# Side-chain requirements of a nanobody against an ABM domain-containing protein

The target was an ABM domain-containing protein from unclassified Gemmatimonadota.

Target sequence: MPKVLTAARVRVAAQNETEYVNTLRELSQFAEARGQRIWLFRNAKDPRLFIEFSESPTEMSHRAQASRLPEEIKLERRLQTIATYAPDAWELWSEVPVATASQA

Starting nanobody sequence: QVQLVESGGGLVQAGGSLRLSCAASGSKFGGGTVGWYRQAPGKQRELVAAIYRFGSINYADSVKGRFTLSRDNAKNTVYLQMNSLKPEDTAVYYCNVLMVDEYWGQGTQVTVSS

The predicted pose of the binder on its target:
Amino acid sequence: MPKVLTAARVRVAAQNETEYVNTLRELSQFAEARGQRIWLFRNAKDPRLFIEFSESPTEMSHRAQASRLPEEIKLERRLQTIATYAPDAWELWSEVPVATASQA
Amino acid sequence: QVQLVESGGGLVQAGGSLRLSCAASGSKFGGGTVGWYRQAPGKQRELVAAIYRFGSINYADSVKGRFTLSRDNAKNTVYLQMNSLKPEDTAVYYCNVLMVDEYWGQGTQVTVSS
Repeated sequence: MPKVLTAARVRVAAQNETEYVNTLRELSQFAEARGQRIWLFRNAKDPRLFIEFSESPTEMSHRAQASRLPEEIKLERRLQTIATYAPDAWELWSEVPVATASQA
Repeated sequence: QVQLVESGGGLVQAGGSLRLSCAASGSKFGGGTVGWYRQAPGKQRELVAAIYRFGSINYADSVKGRFTLSRDNAKNTVYLQMNSLKPEDTAVYYCNVLMVDEYWGQGTQVTVSS
């Protein structure tokens, strides 16, 4: 199964930034338990625009379909109230290897 | 400002299937949390299925394996495929979108006869 990525563009008003980052940090703890990695970057020109990268070893682990905890759902709903996710935020991307076949 | 229109409800025999649709206008809900709730007479509204972060889907235990939630971003529409319907699935089904504000459809009746 290929690794997968979501790359979500997010707009966050200045007064919400601290809560947004803290909420995402809390969510990262659940993500790390599933082998998921999260990165957050600020746009170079617009300080209210961010991109969240989330990478997982499989599509199944990325979606955590077997066990979404109530605490996790609550944090995700909080994100939805303080940040505006782009319409294509949850589009899934599969890894296409670009490295040589020399790694075993 | 976002309008939600449900369709696909109706009367069906136990063991049958229905497909509910919820089309949104006014804004695209691709980045939001979207799903279906239901309310039977005399009961509280309960979550049936929702698409969350990463496109992950959460189902109520009572519908797992029988219901399938999916979305079509090009049509700005979310679907609930309901198979192996039981009389206890009888309820009004509501489309729900959380996207800064929370939006609800008017509801569509699903009635499952024995």

All structures and binding effects described here were computed, and none was measured.

## The three binding loops

The first round combined G31L in CDR1 with R53I in CDR2. For this variant, predicted binding deteriorated sharply from that of the starting design, which remained the running best. The binder's R53 had formed a salt bridge with target E52 and a hydrogen bond with Y85, while the G31 backbone had bonded to target Q80, P87 and W90. Isoleucine cannot supply arginine's polar interactions, but the variant could not be placed reliably, and either substitution may have been responsible.

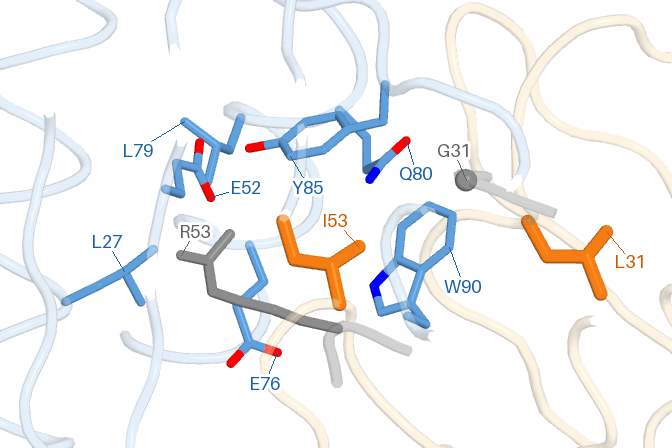
R53I and G31L near target E52, Q80, Y85 and W90, with old side chains gray, new ones orange and target residues blue. Dashes in these pictures mark polar contacts in a single prediction; only those that persist from model to model count as bonds in the text.

In the second round, G55M in CDR2 yielded a binder predicted to be tighter, which became the running best. The glycine backbone had hydrogen-bonded to target R63, whereas methionine lay against target W90. Covering an aromatic ring with a flexible, nonpolar side chain plausibly accounted for the gain.

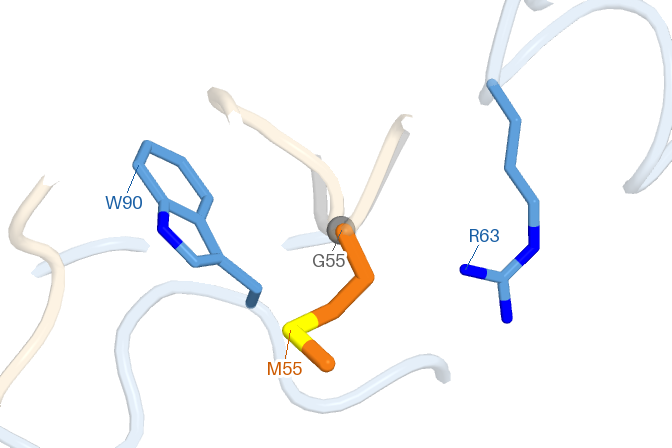
G55M with target R63 and W90.

When the binder also carried M99L and V100G in CDR3, in the third round, its computed affinity rose, and both were kept. M99 had only grazed target Q80, but L99 bonded to it backbone to backbone and rested on target T84. G100 retained valine's backbone bond to target Q80 and added one to A83, while the binder's D101 gained another to target T81. The binder's T33 and Y37 also engaged target Q80 and R77, respectively. Glycine's flexibility may have let the loop settle along the end of the target helix, although neither substitution was tested alone.

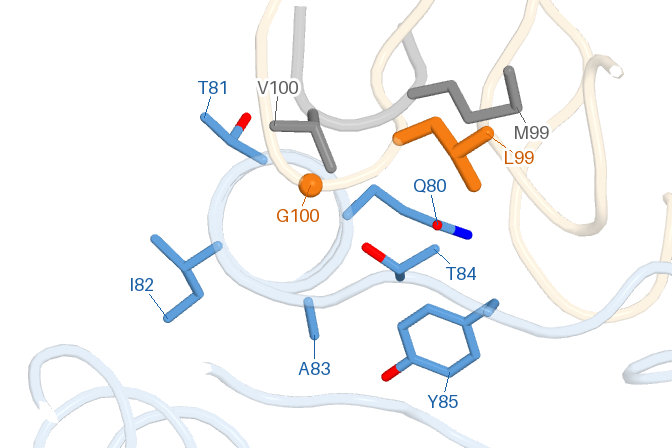
V100G and M99L beside the target segment from Q80 to Y85.

Introduced in the fourth round, L98N severely impaired modelled binding and was discarded. Leucine had packed against target R77 and Q80. Asparagine only skimmed Q80 and T81, and the neighbouring binder residue L99 lost its backbone bond to Q80. A polar amide was probably a poor partner for the hydrocarbon stems of these long target side chains.

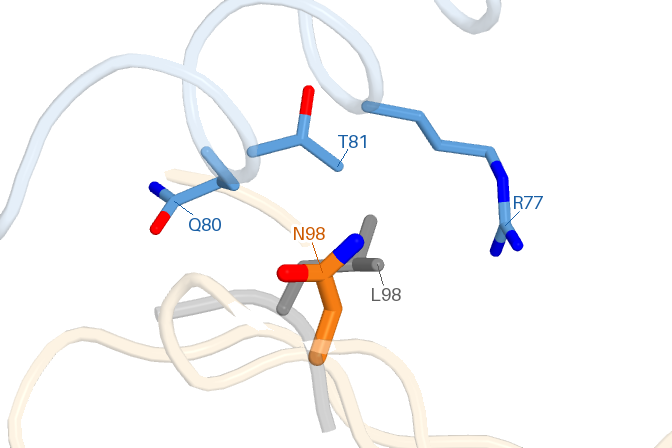
L98N with target R77, Q80 and T81.

## CDR2 and its surroundings

The fifth round paired Y52T with the reversion M55G. Judged against the running best, the variant's predicted hold was far looser. The binder's Y52 had covered target I73 and R77, and M55 had met target W90. No dependable arrangement emerged for the new complex, so the loss of two packing surfaces remained a likely but unconfirmed explanation.

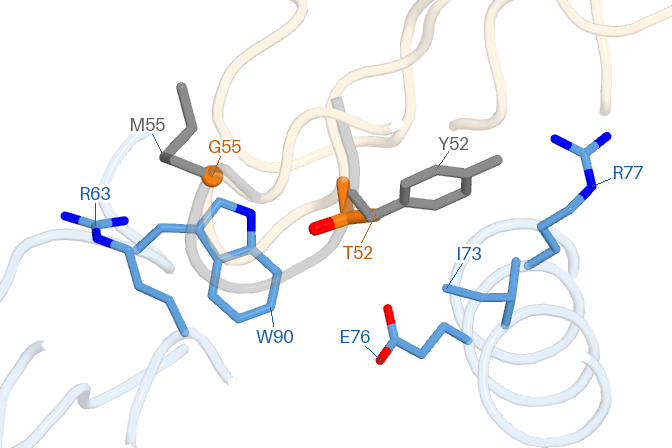
Y52T and M55G laid onto the earlier design's pose, with target R63, I73, R77 and W90.

For the R53T and F54N variant of the sixth round, computed binding deteriorated greatly. Besides its salt bridge to target E52, R53 had packed against target L27, E76 and W90. The ring of F54 had sat among target T6, Q36, S54, H62 and W90. Two short polar residues presumably lacked the charge and bulk for this site, though their own positions were too uncertain to interpret.

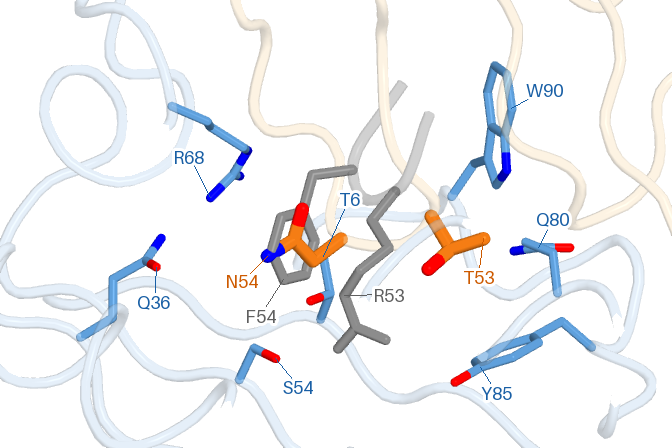
R53T and F54N with target T6, Q36, S54, Y85 and W90.

F54V and S56I, applied in the seventh round, yielded a much looser binder in the prediction, with no well-defined placement. Valine preserved the nonpolar character of F54 but not its ring, and isoleucine removed the hydroxyl of S56, which had hydrogen-bonded to target R68 and the R63 backbone. Hydrophobicity alone may have been insufficient at position 54, but the two effects could not be separated.

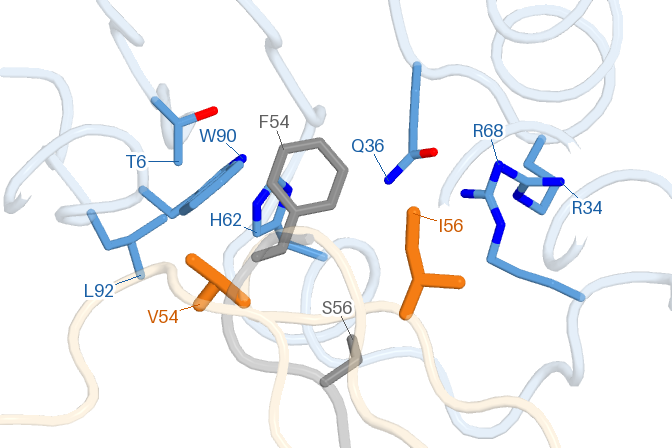
F54V and S56I with target T6, Q36, H62, R68 and W90.

When the binder carried G32S and I57V in the eighth round, its expected affinity fell steeply. Position 32 still brushed target Q80, and the backbone at position 57 still bonded to target Q65. Elsewhere, the binder's R53 lost contact with target L27 and Y85, and F54 with target T6. The contacts at the substituted positions did not explain the decline.

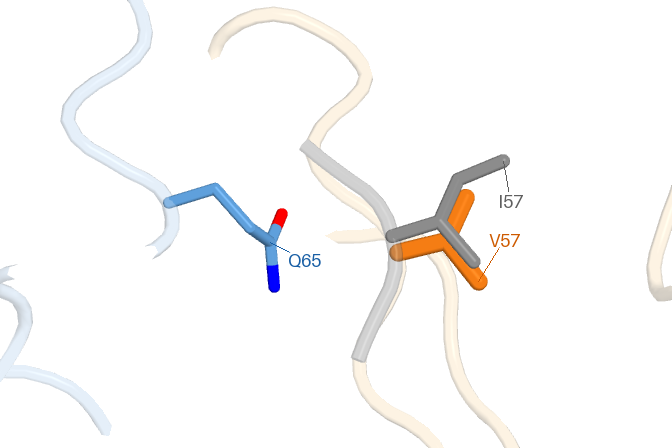
I57V with target Q65.

## CDR3 at the end of the target helix

Introduced in the ninth round, D101S had essentially no effect on predicted binding and was not retained. Serine kept aspartate's backbone bond to target T81, suggesting that the charge mattered little. The same R53 and F54 contacts disappeared as in the eighth round, so their loss was unlikely to account for that earlier result.

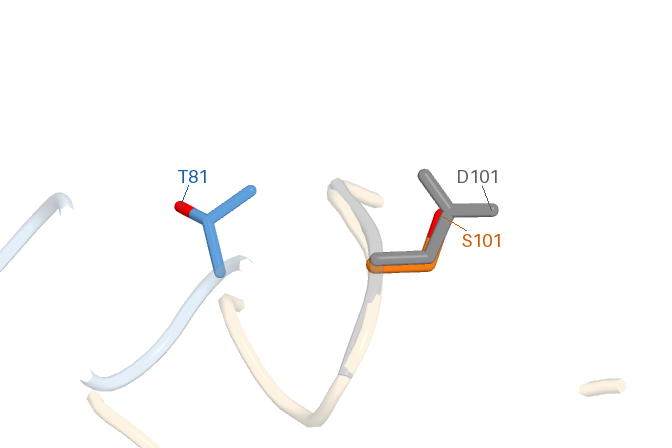
D101S with target T81.

The tenth round combined L98Y and G100S. Compared with the running best, the modelled hold on the target was far looser. Tyrosine kept leucine's packing against target R77 but not Q80, and serine, only lightly touching Q80, lacked glycine's backbone bonds to Q80 and A83. Added bulk at either position may have lifted the loop from the helix.

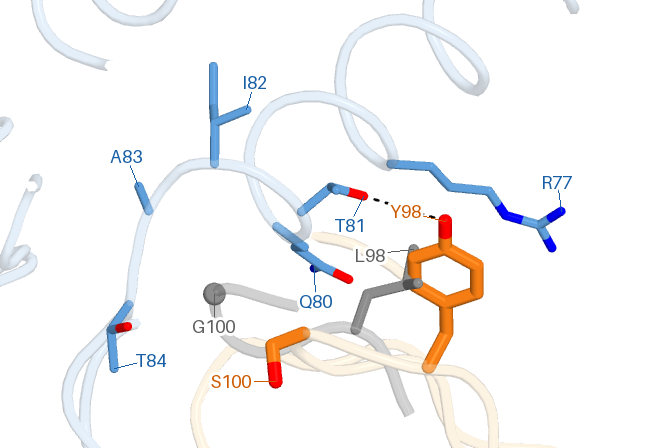
L98Y and G100S with target R77, Q80 and A83.

## The flanks of the interface

For the T33S and S56W variant of the eleventh round, predicted binding improved, making it the running best. S33 packed against target Q80 as threonine had. W56 exchanged serine's bonds to target R63 and R68 for a hydrogen bond to the A64 backbone and packing against R68 and I73. The binder's R53 gained a salt bridge with target E76 while losing its bonds to R68 and Y85. Tryptophan offers both a broad face and a hydrogen-bond donor, which may have suited this site, but the gain belonged to the pair.

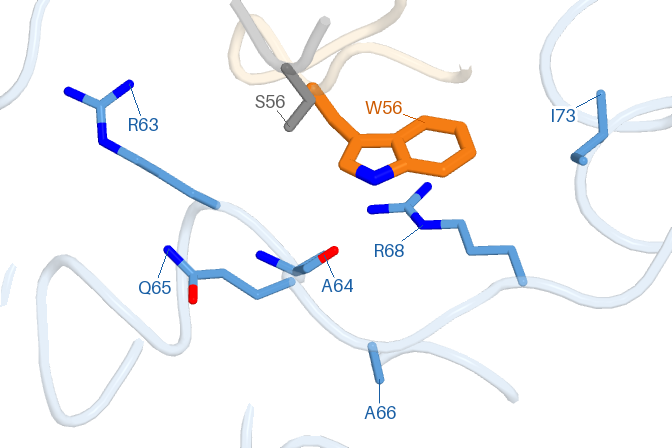
S56W with target R63, A64, R68 and I73.

In the twelfth round, K28D in CDR1 yielded a binder computed to be about equivalent to the running best, which stayed in place. Lysine had no persistent contact in that design. Aspartate rested against target P87, while the binder's G31 lost backbone bonds to target Y85 and A86. Tolerance of a charge reversal suggested little electrostatic preference here.

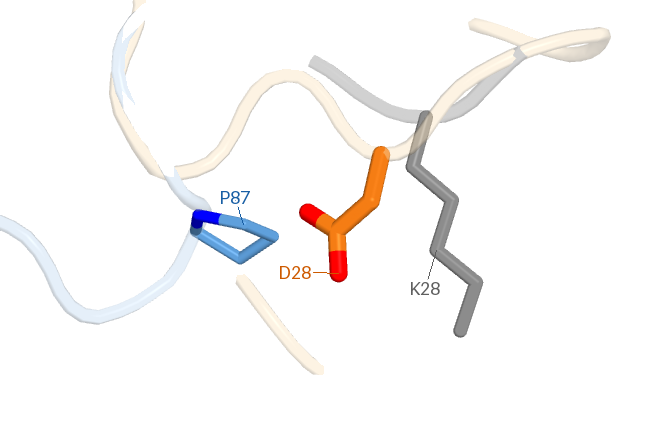
K28D with target P87.

## Along the target helix from I73 to T81

With Y52K and L98I, in the thirteenth round, the binder's predicted affinity fell sharply. Tyrosine had spanned target I73, E76 and R77, whereas lysine scarcely reached E76 despite its complementary charge. Isoleucine kept leucine's contacts and added target T81, but the binder's S33, Y37 and R53 each lost an interaction with the helix. Removing the ring may have unsettled this surface, though L98I could also have contributed.

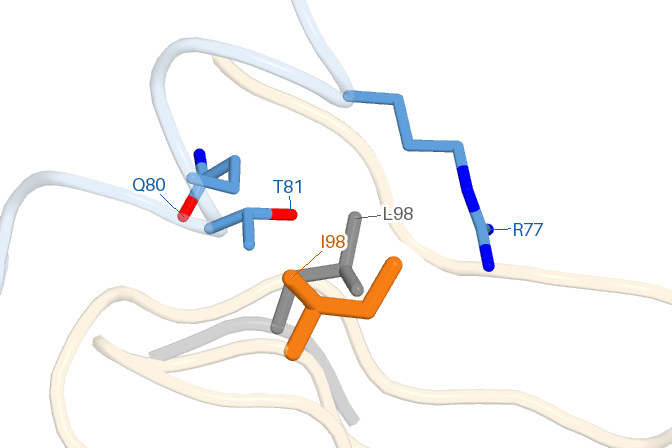
L98I with target R77, Q80 and T81.

When introduced in the fourteenth round, N58Q left modelled binding about the same and was not carried forward. The longer glutamine packed against target I73, which asparagine had only grazed, but this extra contact apparently added little.

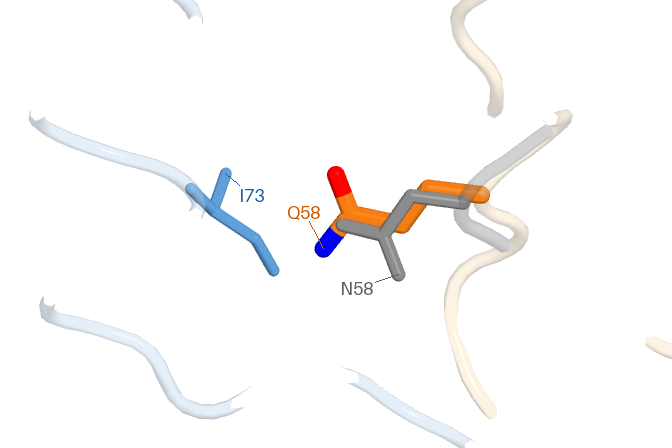
N58Q with target I73.

The fifteenth round joined the reversion S33T to Y52T. Judged against the running best, the expected hold was far looser, and the complex had no reliable geometry. S33 had contacted target Q80, as threonine had in an earlier running best. Suspicion therefore fell mainly on the loss of the tyrosine ring from target I73, E76 and R77, although Y52T was never tested alone.

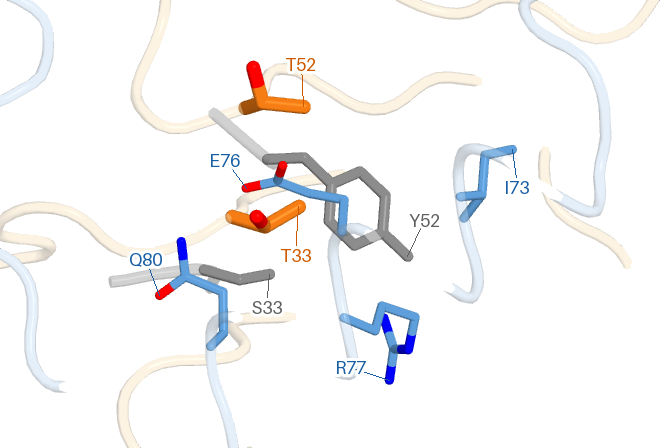
Y52T and S33T with target I73, E76, R77 and Q80.

For the S33A and L98I variant of the sixteenth round, predicted binding deteriorated. Alanine retained little of serine's packing against target Q80. Isoleucine again added target T81 to leucine's contacts, yet the binder's L99 and G100 lost backbone bonds to target Q80 and A83, respectively. Branching close to the backbone may have disturbed CDR3, or the missing serine hydroxyl may have mattered.

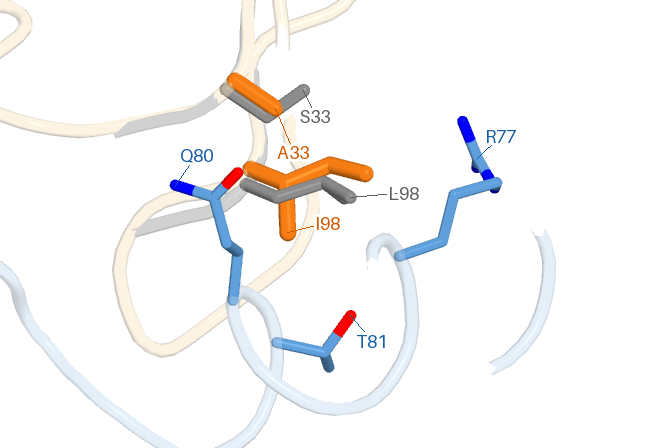
L98I and S33A with target R77, Q80 and T81.

I51T and L98P, applied in the seventeenth round, yielded a far looser binder by computation, one that could not be positioned with confidence. I51 had made no lasting target contact, so any effect there was probably indirect. Proline removed the leucine that had lain against target R77 and Q80, and its constrained backbone may have distorted CDR3.

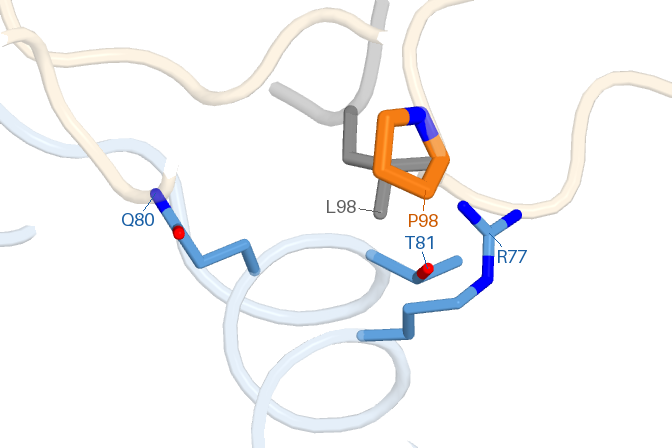
L98P laid onto the earlier design's pose, with target R77, Q80 and T81.

When the binder carried Y52L and G100W in the eighteenth round, its predicted affinity dropped greatly, and its placement was again uncertain. Leucine lacked the ring that had covered target I73, E76 and R77. Tryptophan may also have been too large for the site where glycine had bonded to the target backbone at Q80 and A83.

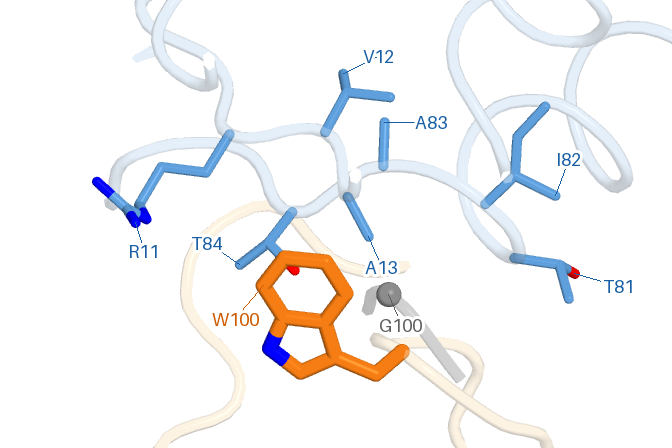
G100W with target R11 to A13 and T81 to T84.

## The interface as a whole

The best design came from the eleventh round and carried T33S, G55M, S56W, M99L and V100G. It was predicted to bind far better than the starting nanobody, through a confidently modelled interface.

Final sequence: QVQLVESGGGLVQAGGSLRLSCAASGSKFGGGSVGWYRQAPGKQRELVAAIYRFMWINYADSVKGRFTLSRDNAKNTVYLQMNSLKPEDTAVYYCNVLLGDEYWGQGTQVTVSS

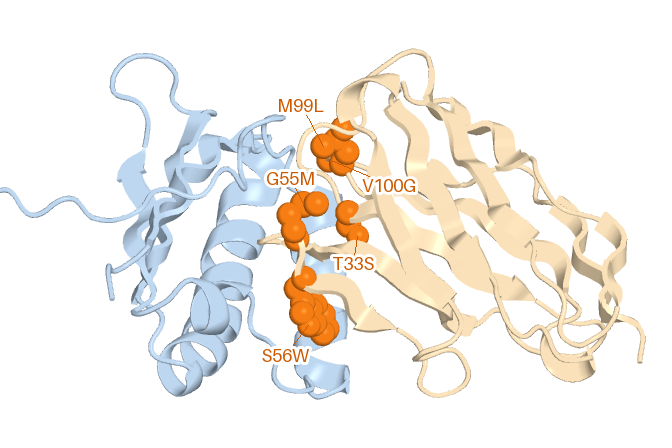
The final complex, with the target pale blue, the binder pale orange and side chains that differ from the start as orange spheres.

In the binder's CDR2, the predictions favored large side chains: tyrosine at 52 against the target helix, arginine at 53 reaching target E52 and E76, phenylalanine at 54 and methionine at 55 against target W90, and tryptophan at 56 against target R68 and I73. In CDR3, they favored leucine at 98 over target R77 and Q80, followed by leucine at 99 and glycine at 100, in a stretch whose backbone bonded to target Q80, T81 and A83. The binder's small G31 and S33 also met target Q80, while its Y37, N96 and E102 gave target R77 polar partners.

The substitutions tried at binder positions 28, 58 and 101 made little predicted difference. The predictions disfavored variants that removed the ring at 52 or 54, the arginine at 53 or the leucine at 98, and those that replaced glycine at 31, 32 or 100. Among these preferences, only those at 55 and 98 were supported by single substitutions, and the others were inferred from pairs. Overall, the predictions favored broad side-chain packing in CDR2 together with a CDR3 backbone free to lie close to the target helix.